Side-chain swaps in an antibody Fv against a putative pterin-4-alpha-carbinolamine dehydratase

The target was a bacterial protein annotated as a putative pterin-4-alpha-carbinolamine dehydratase. The site was a largely helical surface together with the neighbouring C-terminal tail, and the binder was an antibody Fv.

Target sequence: MENLIENKCVPCSEGEERIQDSELSEYCLQIPEWKIIEEDGIKKLKRNFKFKNFIEALRFTNLVGNAAEEMHHHPVILTQWGKVEVTWWTHKIKGLHKNDFTMANKTDMLINSFFQ

Starting Fv: VH: QVQLQQSDAELVKPGASVKISCKASGYTFTDNYMHWAKQKPEQGLEWIGYIKPSSGSTKYNEKFKGKATLTADKSSSTAYMQLNSLTSEDSAVYFCKRGFPGHWGQGTTLTVSS VL: DIQMTQSPASLSVSVGETVTITCRASENIIYVLAWYQQKQGKSPQLLVYAALFLADGVPSRFSGSGSGTQYSLKINSLQSEDFGSYYCQHLDSYPLTFGGGTRLEIK

Backbone model:
Amino acid sequence: MENLIENKCVPCSEGEERIQDSELSEYCLQIPEWKIIEEDGIKKLKRNFKFKNFIEALRFTNLVGNAAEEMHHHPVILTQWGKVEVTWWTHKIKGLHKNDFTMANKTDMLINSFFQ
Amino acid sequence: QVQLQQSDAELVKPGASVKISCKASGYTFTDNYMHWAKQKPEQGLEWIGYIKPSSGSTKYNEKFKGKATLTADKSSSTAYMQLNSLTSEDSAVYFCKRGFPGHWGQGTTLTVSS
Amino acid sequence: DIQMTQSPASLSVSVGETVTITCRASENIIYVLAWYQQKQGKSPQLLVYAALFLADGVPSRFSGSGSGTQYSLKINSLQSEDFGSYYCQHLDSYPLTFGGGTRLEIK
């Protein structure tokens, strides 16, 4: 497939399926900086971002938070001096949905606005 | 200091090809994407595409597929854009820029004239 | 493709005035927008990143604002060195399109 990642999130109902393990590699090729991790049996997308200081890390954190509110899909964000860790997954299905890949891609576009 | 030094202005005939260079200094060339943009006086700025110098991977604006080819040479820290089958519509100033929204090169004026 | 509609196309103003330039995106772009200044014969320079934050060295008379599809660049107390062209660009998805530009001229 040429592009699997969409620009907008869709509502995720309780009955929607996780992205199958056989498909994950194809999705991940489109967001190569993200790692799939597993916590308590739940697959999640995780990426760490580095910054010069805490104020820049906090600015990025707030942009990700605002994007999450606009898209109605929310991450875990861990912010510390010079570093932000962002984790995407879909709680309703306890795993990865195409929305998680959409938001990972949006997160990548946000960090690109910070690089000089 | 970050600098992007572009090659000199070009005057060429229709149908020719040109290769514009963008030499990077003041940072690690492979750490950032290199983007290219076109500017015509009456039409403003258009994004052409990017190259990841670390892998050679590219992304193009559909409008420029087949017109532009982006390459990079890690050993010389230089990005290149080749423009093929030139017409008068290709006359413009072309910029390289680091990352997004990063530093810009000084621009390379291309004039395609019979 | 996301279209960026920038207005006004040109503006004739005096030193000391306050100006506002706007960009409207055809879709929500979630703050992923930059503003550039380009003086005659020069390359563009970054003014504002992520819609809201001044680039290093940019005077505080510049400010960016907006959300969703509507974004603005404001210049308070215009100085003579501020004349030139201004462009927005979204960074939300490919292609990374620019607004049509605003030429700011001395009255």

Binder residues carry H: for the heavy chain or L: for the light chain, and target residues have no prefix. Numbering runs sequentially along each chain and follows no antibody scheme. All structures and effects here were computed, with outcomes judged at the modelled interface, and none was measured.

In the starting model, the light chain did most of the work. Its CDR loops lay over a helical stretch around L63 and another running from K106 to F114. Each mutant was built on the incumbent, the best design up to that point, and compared with it.

The first mutant was H:F100W + L:S93W. H:F100, in CDR-H3, only grazed N112 through F115, and L:S93, in CDR-L3, lay loosely against N7 and M109. Predicted affinity decreased. No reliable pose emerged, so although two tryptophans may have been too bulky for these margins, neither could be singled out.

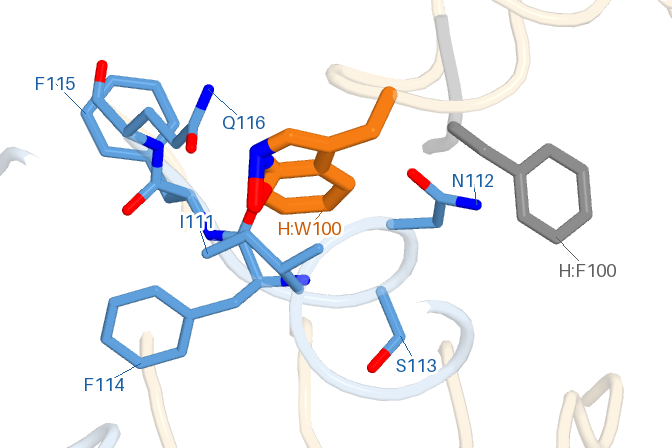
H:F100W beside target residues I111 to Q116, with the old side chain gray, the new one orange and the target blue. These views use one predicted model apiece and draw its polar contacts as dashes; only those that persist from model to model count as bonds in the text.

L:L96I altered a CDR-L3 leucine that made only glancing contact with M109. Predicted affinity was essentially unchanged, and the starting design stayed. The mutant's pose was uncertain, but moving a branch point in so peripheral a side chain would plausibly matter little.

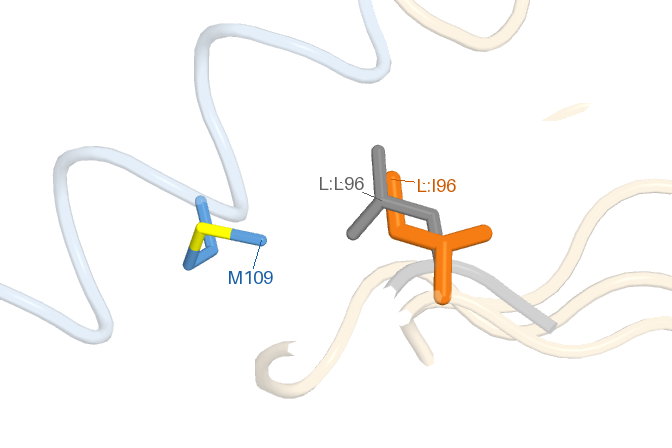
L:L96I near M109.

Next came L:Y49H + L:L91V. The framework residue L:Y49 hydrogen-bonded to E56 and packed against F114, while L:L91 in CDR-L3 rested on S113. The pair underperformed in silico and could not be placed with confidence. Both replacements were shorter, so lost reach was a possible cause.

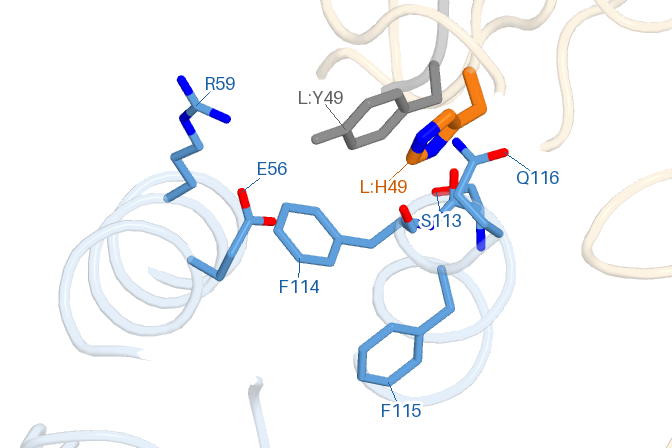
L:Y49H with E56, R59 and S113 to Q116.

L:V32K put a lysine in CDR-L1 where valine had sat against M109 and L110. It was predicted to diminish binding. There was no dependable model to inspect, but a long, charged side chain seemed a poor partner for two hydrophobic residues, particularly with the target's K106 nearby.

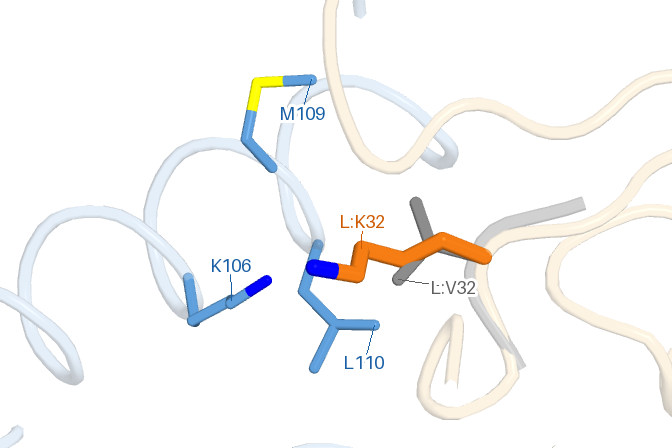
L:V32K facing K106, M109 and L110.

L:Y49A removed the ring and hydroxyl that had touched F114 and E56. The mutant performed about as well as the incumbent in silico and was not kept. Its pose was unresolved, yet the result suggested that tyrosine contributed less than its contacts implied. It also made lost reach at this position a weak explanation for the earlier histidine pair.

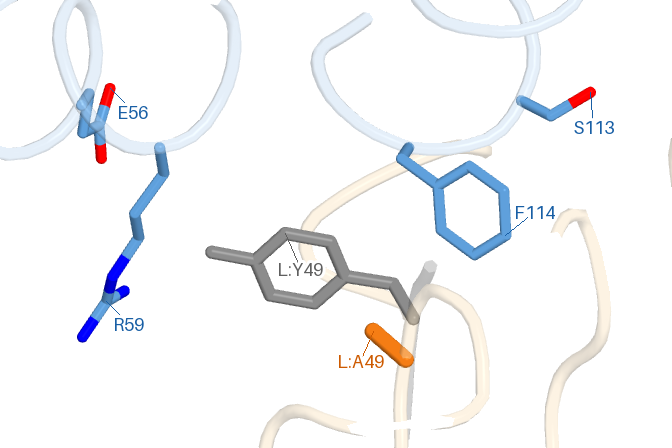
L:Y49A with E56, R59, S113 and F114.

H:R98K exchanged one basic residue for another in CDR-H3, where arginine just brushed Q116. Predicted affinity held level, leaving the incumbent in place. Lysine brushed Q116 too, while elsewhere L:I30 gained contact with K106 and L:F53 lost contact with L63. The conservative swap apparently caused only offsetting adjustments.

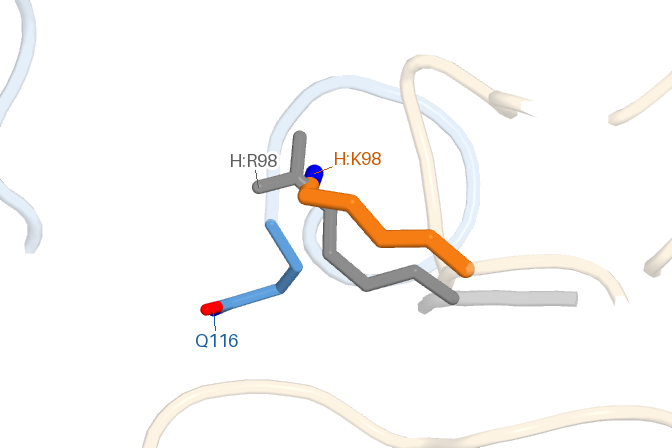
H:R98K next to Q116.

L:F53L + L:S93G paired a CDR-L2 phenylalanine, which lay across R59, L63 and F114, with the serine at the fringe of N7 and M109. Predicted affinity fell, and the pose was unreliable. Leucine may have covered that patch less well than a flat ring, or glycine may have loosened CDR-L3.

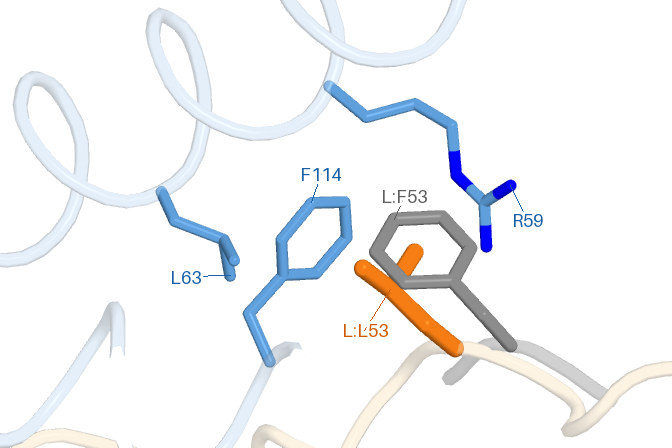
L:F53L against R59, L63 and F114.

L:I30V + L:F53L trimmed the same ring, along with a CDR-L1 isoleucine that contacted A67, E70 and M71. This combination underperformed in silico, again without a trustworthy structure. Both swaps reduced nonpolar surface against the helix. The recurrence of L:F53L cast suspicion on it, although it was never tested alone.

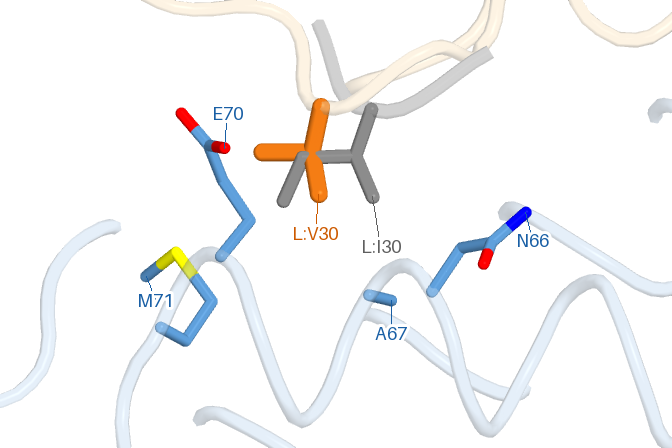
L:I30V beside N66, A67, E70 and M71.

H:F100N + L:F53S made two aromatic positions small and polar: the one skimming N112 through F115 and the one covering R59, L63 and F114. The swaps were predicted to diminish binding, and no convincing pose was found. Asparagine and serine would probably shield the target's nonpolar groups poorly, though their separate effects remained unknown.

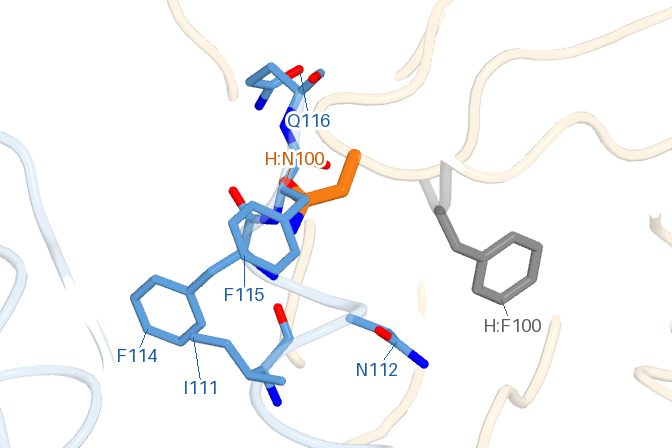
H:F100N, with the mutant laid onto the earlier design's pose, near I111, N112 and F114 to Q116.

L:E27D shortened a CDR-L1 glutamate that scarcely reached K8. It made no appreciable difference to predicted affinity and was not adopted. The aspartate did form a salt bridge with K8, but an ion pair at the rim, competing with water, may have been worth little.

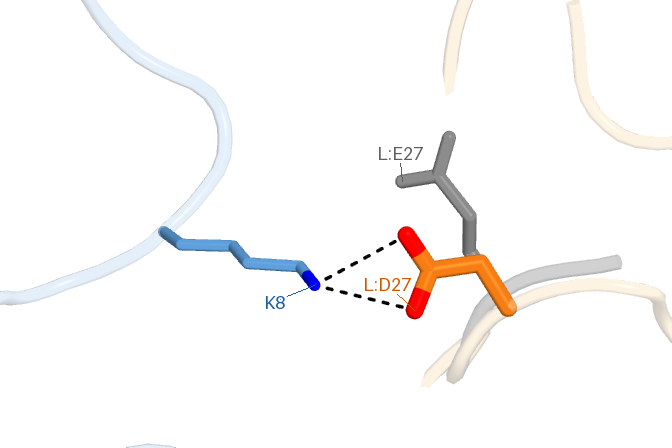
L:E27D beside K8.

H:F100W + L:S93Y enlarged the two residues that lightly touched N112 through F115 and N7 and M109, respectively. The incumbent outperformed it in silico. With the mutant's placement in doubt, the cause stayed open: the tryptophan shared with the first mutant, a large ring at L:93, or both.

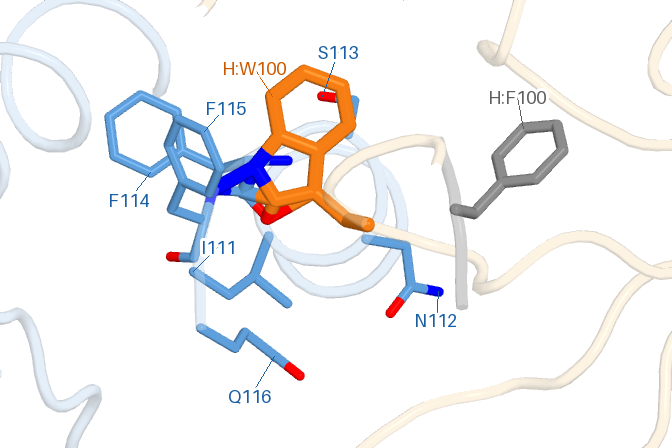
H:F100W alongside I111 to Q116.

L:Y49D + L:L91R introduced charges in place of the tyrosine touching E56 and F114 and the leucine on S113. Predicted affinity dropped, and the complex could not be modelled confidently. Aspartate might have been repelled by E56, and arginine might have been hard to accommodate against S113.

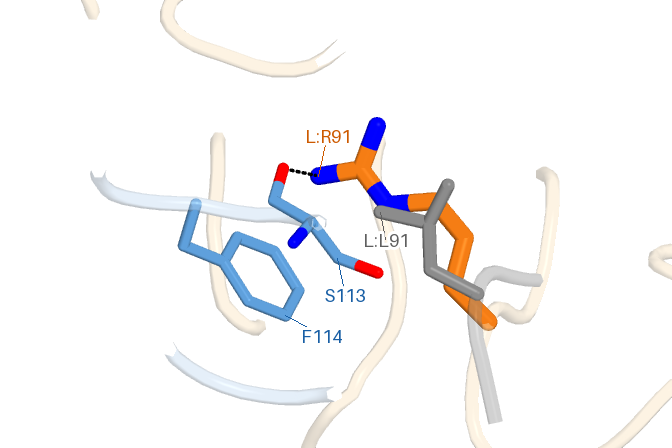
L:L91R by S113 and F114.

L:D92I replaced the CDR-L3 aspartate that formed a salt bridge with K106. It was predicted to boost binding greatly and became the incumbent. Isoleucine only skimmed M109, and elsewhere L:Y49 acquired a hydrogen bond to R59. Those contacts hardly explained so large a gain. Perhaps stripping water from the carboxylate had cost more than the salt bridge repaid, or the swap helped the loop settle.

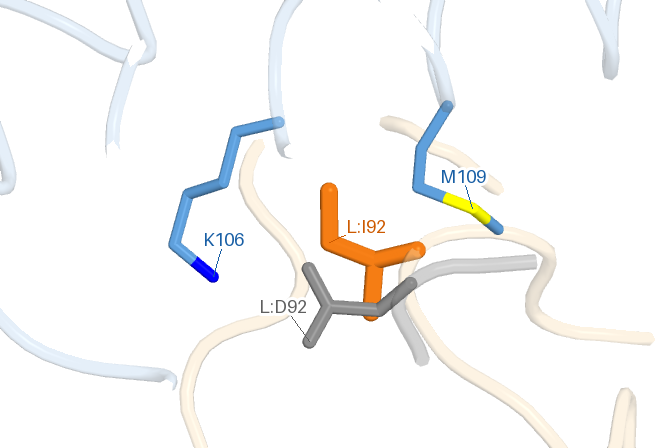
L:D92I near K106 and M109.

On that background came L:Y49R + L:I92L. The tyrosine now hydrogen-bonded to R59 and leaned on F114, and the isoleucine was in slight contact with M109. Predicted affinity increased, and both swaps were carried forward. L:R49 formed a salt bridge with E56 and a hydrogen bond to the F114 backbone, despite lying near the like charge of R59. L:L92 just grazed K106 and M109. Elsewhere, H:F100 shifted from F114 and F115 to N112, L:V32 gained packing on M109, L:Y36 hydrogen-bonded to Q116, and L:A50 lost contact with L63. Arginine's long reach to two polar partners offered an attractive explanation, but its share was not isolated.

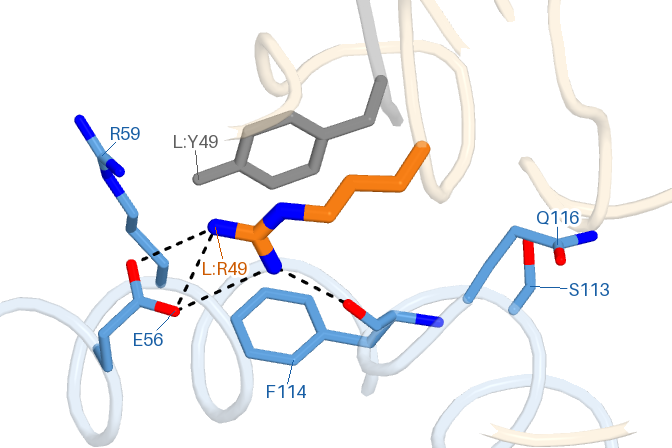
L:Y49R among E56, R59, S113, F114 and Q116.

L:A50Y + L:F53E changed two CDR-L2 residues. The alanine nestled against S113 and F114, with its backbone hydrogen-bonded to S113, and the phenylalanine covered R59, L63 and F114. This mutant underperformed in silico. L:Y50 packed against L63 and F114 and hydrogen-bonded to N66, and L:E53 paired with R59, but the pose shifted. H:Y33 picked up N112 and Q116, while H:F100 lost N112, L:I30 lost K106 and L:Y31 lost L63. The new polar contacts apparently did not make up for the missing ring and the disturbed fit.

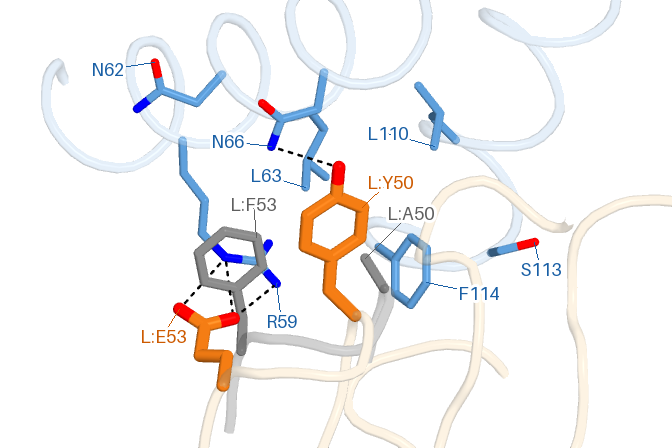
L:A50Y + L:F53E with R59, N62, L63, N66, L110, S113 and F114.

L:L92F put a ring where leucine lightly met K106 and M109. Predicted affinity decreased. Phenylalanine packed against K106, and L:L91 gained contact with Q116, so the contacts did not account for the loss. Taken with the other swaps here, the result suggested that a moderate aliphatic side chain fitted better than either an acid or a rigid ring.

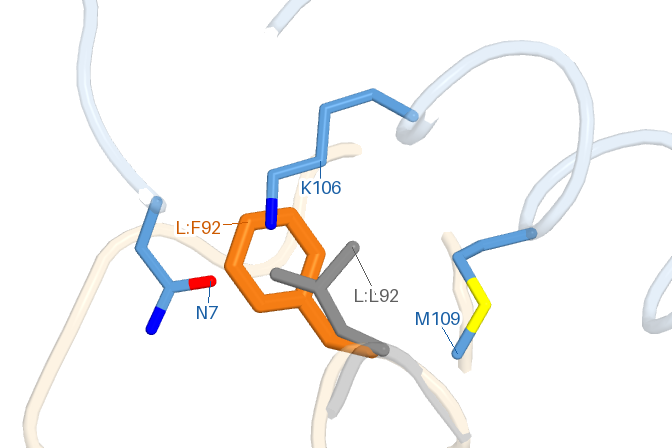
L:L92F near N7, K106 and M109.

H:P101V + L:Y31L involved both chains. The CDR-H3 proline by then only brushed F115, while the CDR-L1 tyrosine lay on L63, N66 and E70 and hydrogen-bonded to E70. The pair outperformed the incumbent in silico by a wide margin and replaced it. H:V101 packed against S113, and L:L31 kept L63 and N66 while giving up E70. H:K52 gained a salt bridge with E33, H:R98 a hydrogen bond to the Q116 backbone, and L:R49 packing on F114. The L:Y36 bond to Q116 and one L:A50 bond to S113 disappeared. Removing proline may have let CDR-H3 engage the tail better, and leucine may have fitted the helix more snugly, but the two effects could not be separated.

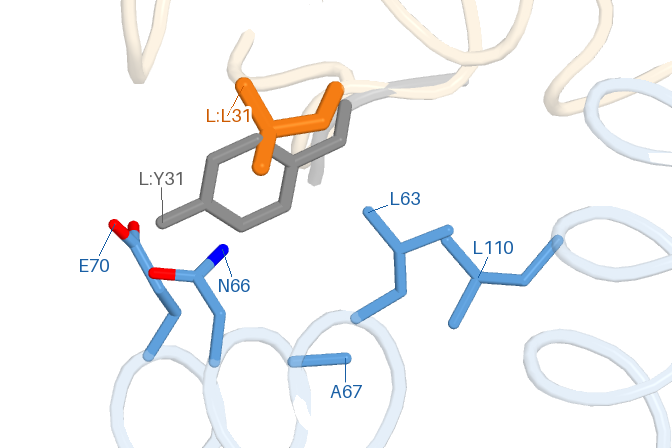
L:Y31L against L63, N66, A67, E70 and L110.

H:N32R + L:L91W enlarged a CDR-H1 asparagine with no consistent target contact and the leucine resting on S113. Predicted affinity fell sharply. H:R32 reached F115, and L:W91 packed against M109 and S113 and hydrogen-bonded to the M109 backbone. However, the H:K52 salt bridge with E33, the L:V32 contact with M109 and the L:R49 bond to the F114 backbone were all lost. The added bulk probably displaced more useful interactions, though either swap could have been responsible.

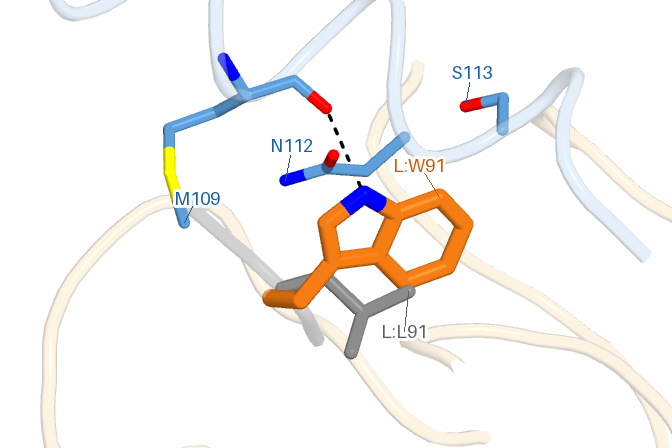
L:L91W against M109, N112 and S113.

The best design overall therefore differed from the start by H:P101V + L:Y31L + L:Y49R + L:D92L. Its predicted affinity was far higher, and its interface was modelled with confidence.

Final Fv: VH: QVQLQQSDAELVKPGASVKISCKASGYTFTDNYMHWAKQKPEQGLEWIGYIKPSSGSTKYNEKFKGKATLTADKSSSTAYMQLNSLTSEDSAVYFCKRGFVGHWGQGTTLTVSS VL: DIQMTQSPASLSVSVGETVTITCRASENIILVLAWYQQKQGKSPQLLVRAALFLADGVPSRFSGSGSGTQYSLKINSLQSEDFGSYYCQHLLSYPLTFGGGTRLEIK

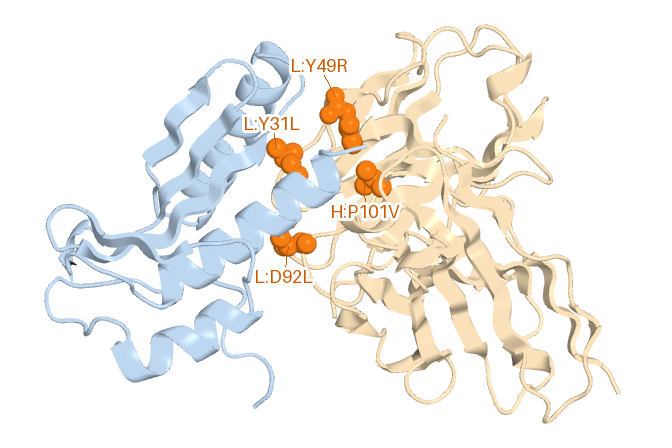
The whole final complex, with the target pale blue, the binder pale orange and the side chains that differ from the start as orange spheres.

For this target, the predictions favored a compact, mostly nonpolar light-chain surface over the helices. That meant aliphatic residues at L:30 against A67, E70 and K106, at L:31 against L63 and N66, and at L:32 against M109 and L110, with L:Y94 also on M109. The best model kept phenylalanine at L:53 over R59, L63 and F114, a small alanine at L:50, and leucine at L:91, which joined H:V101 on S113. H:F100 lay against N112. The clearest single-swap lesson was at L:92, where isoleucine far outperformed aspartate in silico and leucine outperformed phenylalanine.

Polar contacts surrounded this packing. L:R49 reached E56 and the F114 backbone, H:K52 paired with E33, H:R98 and L:D56 held Q116, and L:E27 and L:N28 hydrogen-bonded to N7 and E70.

The predictions argued against lysine at L:32 and an acid or phenylalanine at L:92. They also disfavored every mutant that replaced L:F53, L:L91, L:S93 or H:F100, although those swaps always came in pairs. An extra salt bridge or a larger side chain was not in itself enough to raise predicted affinity.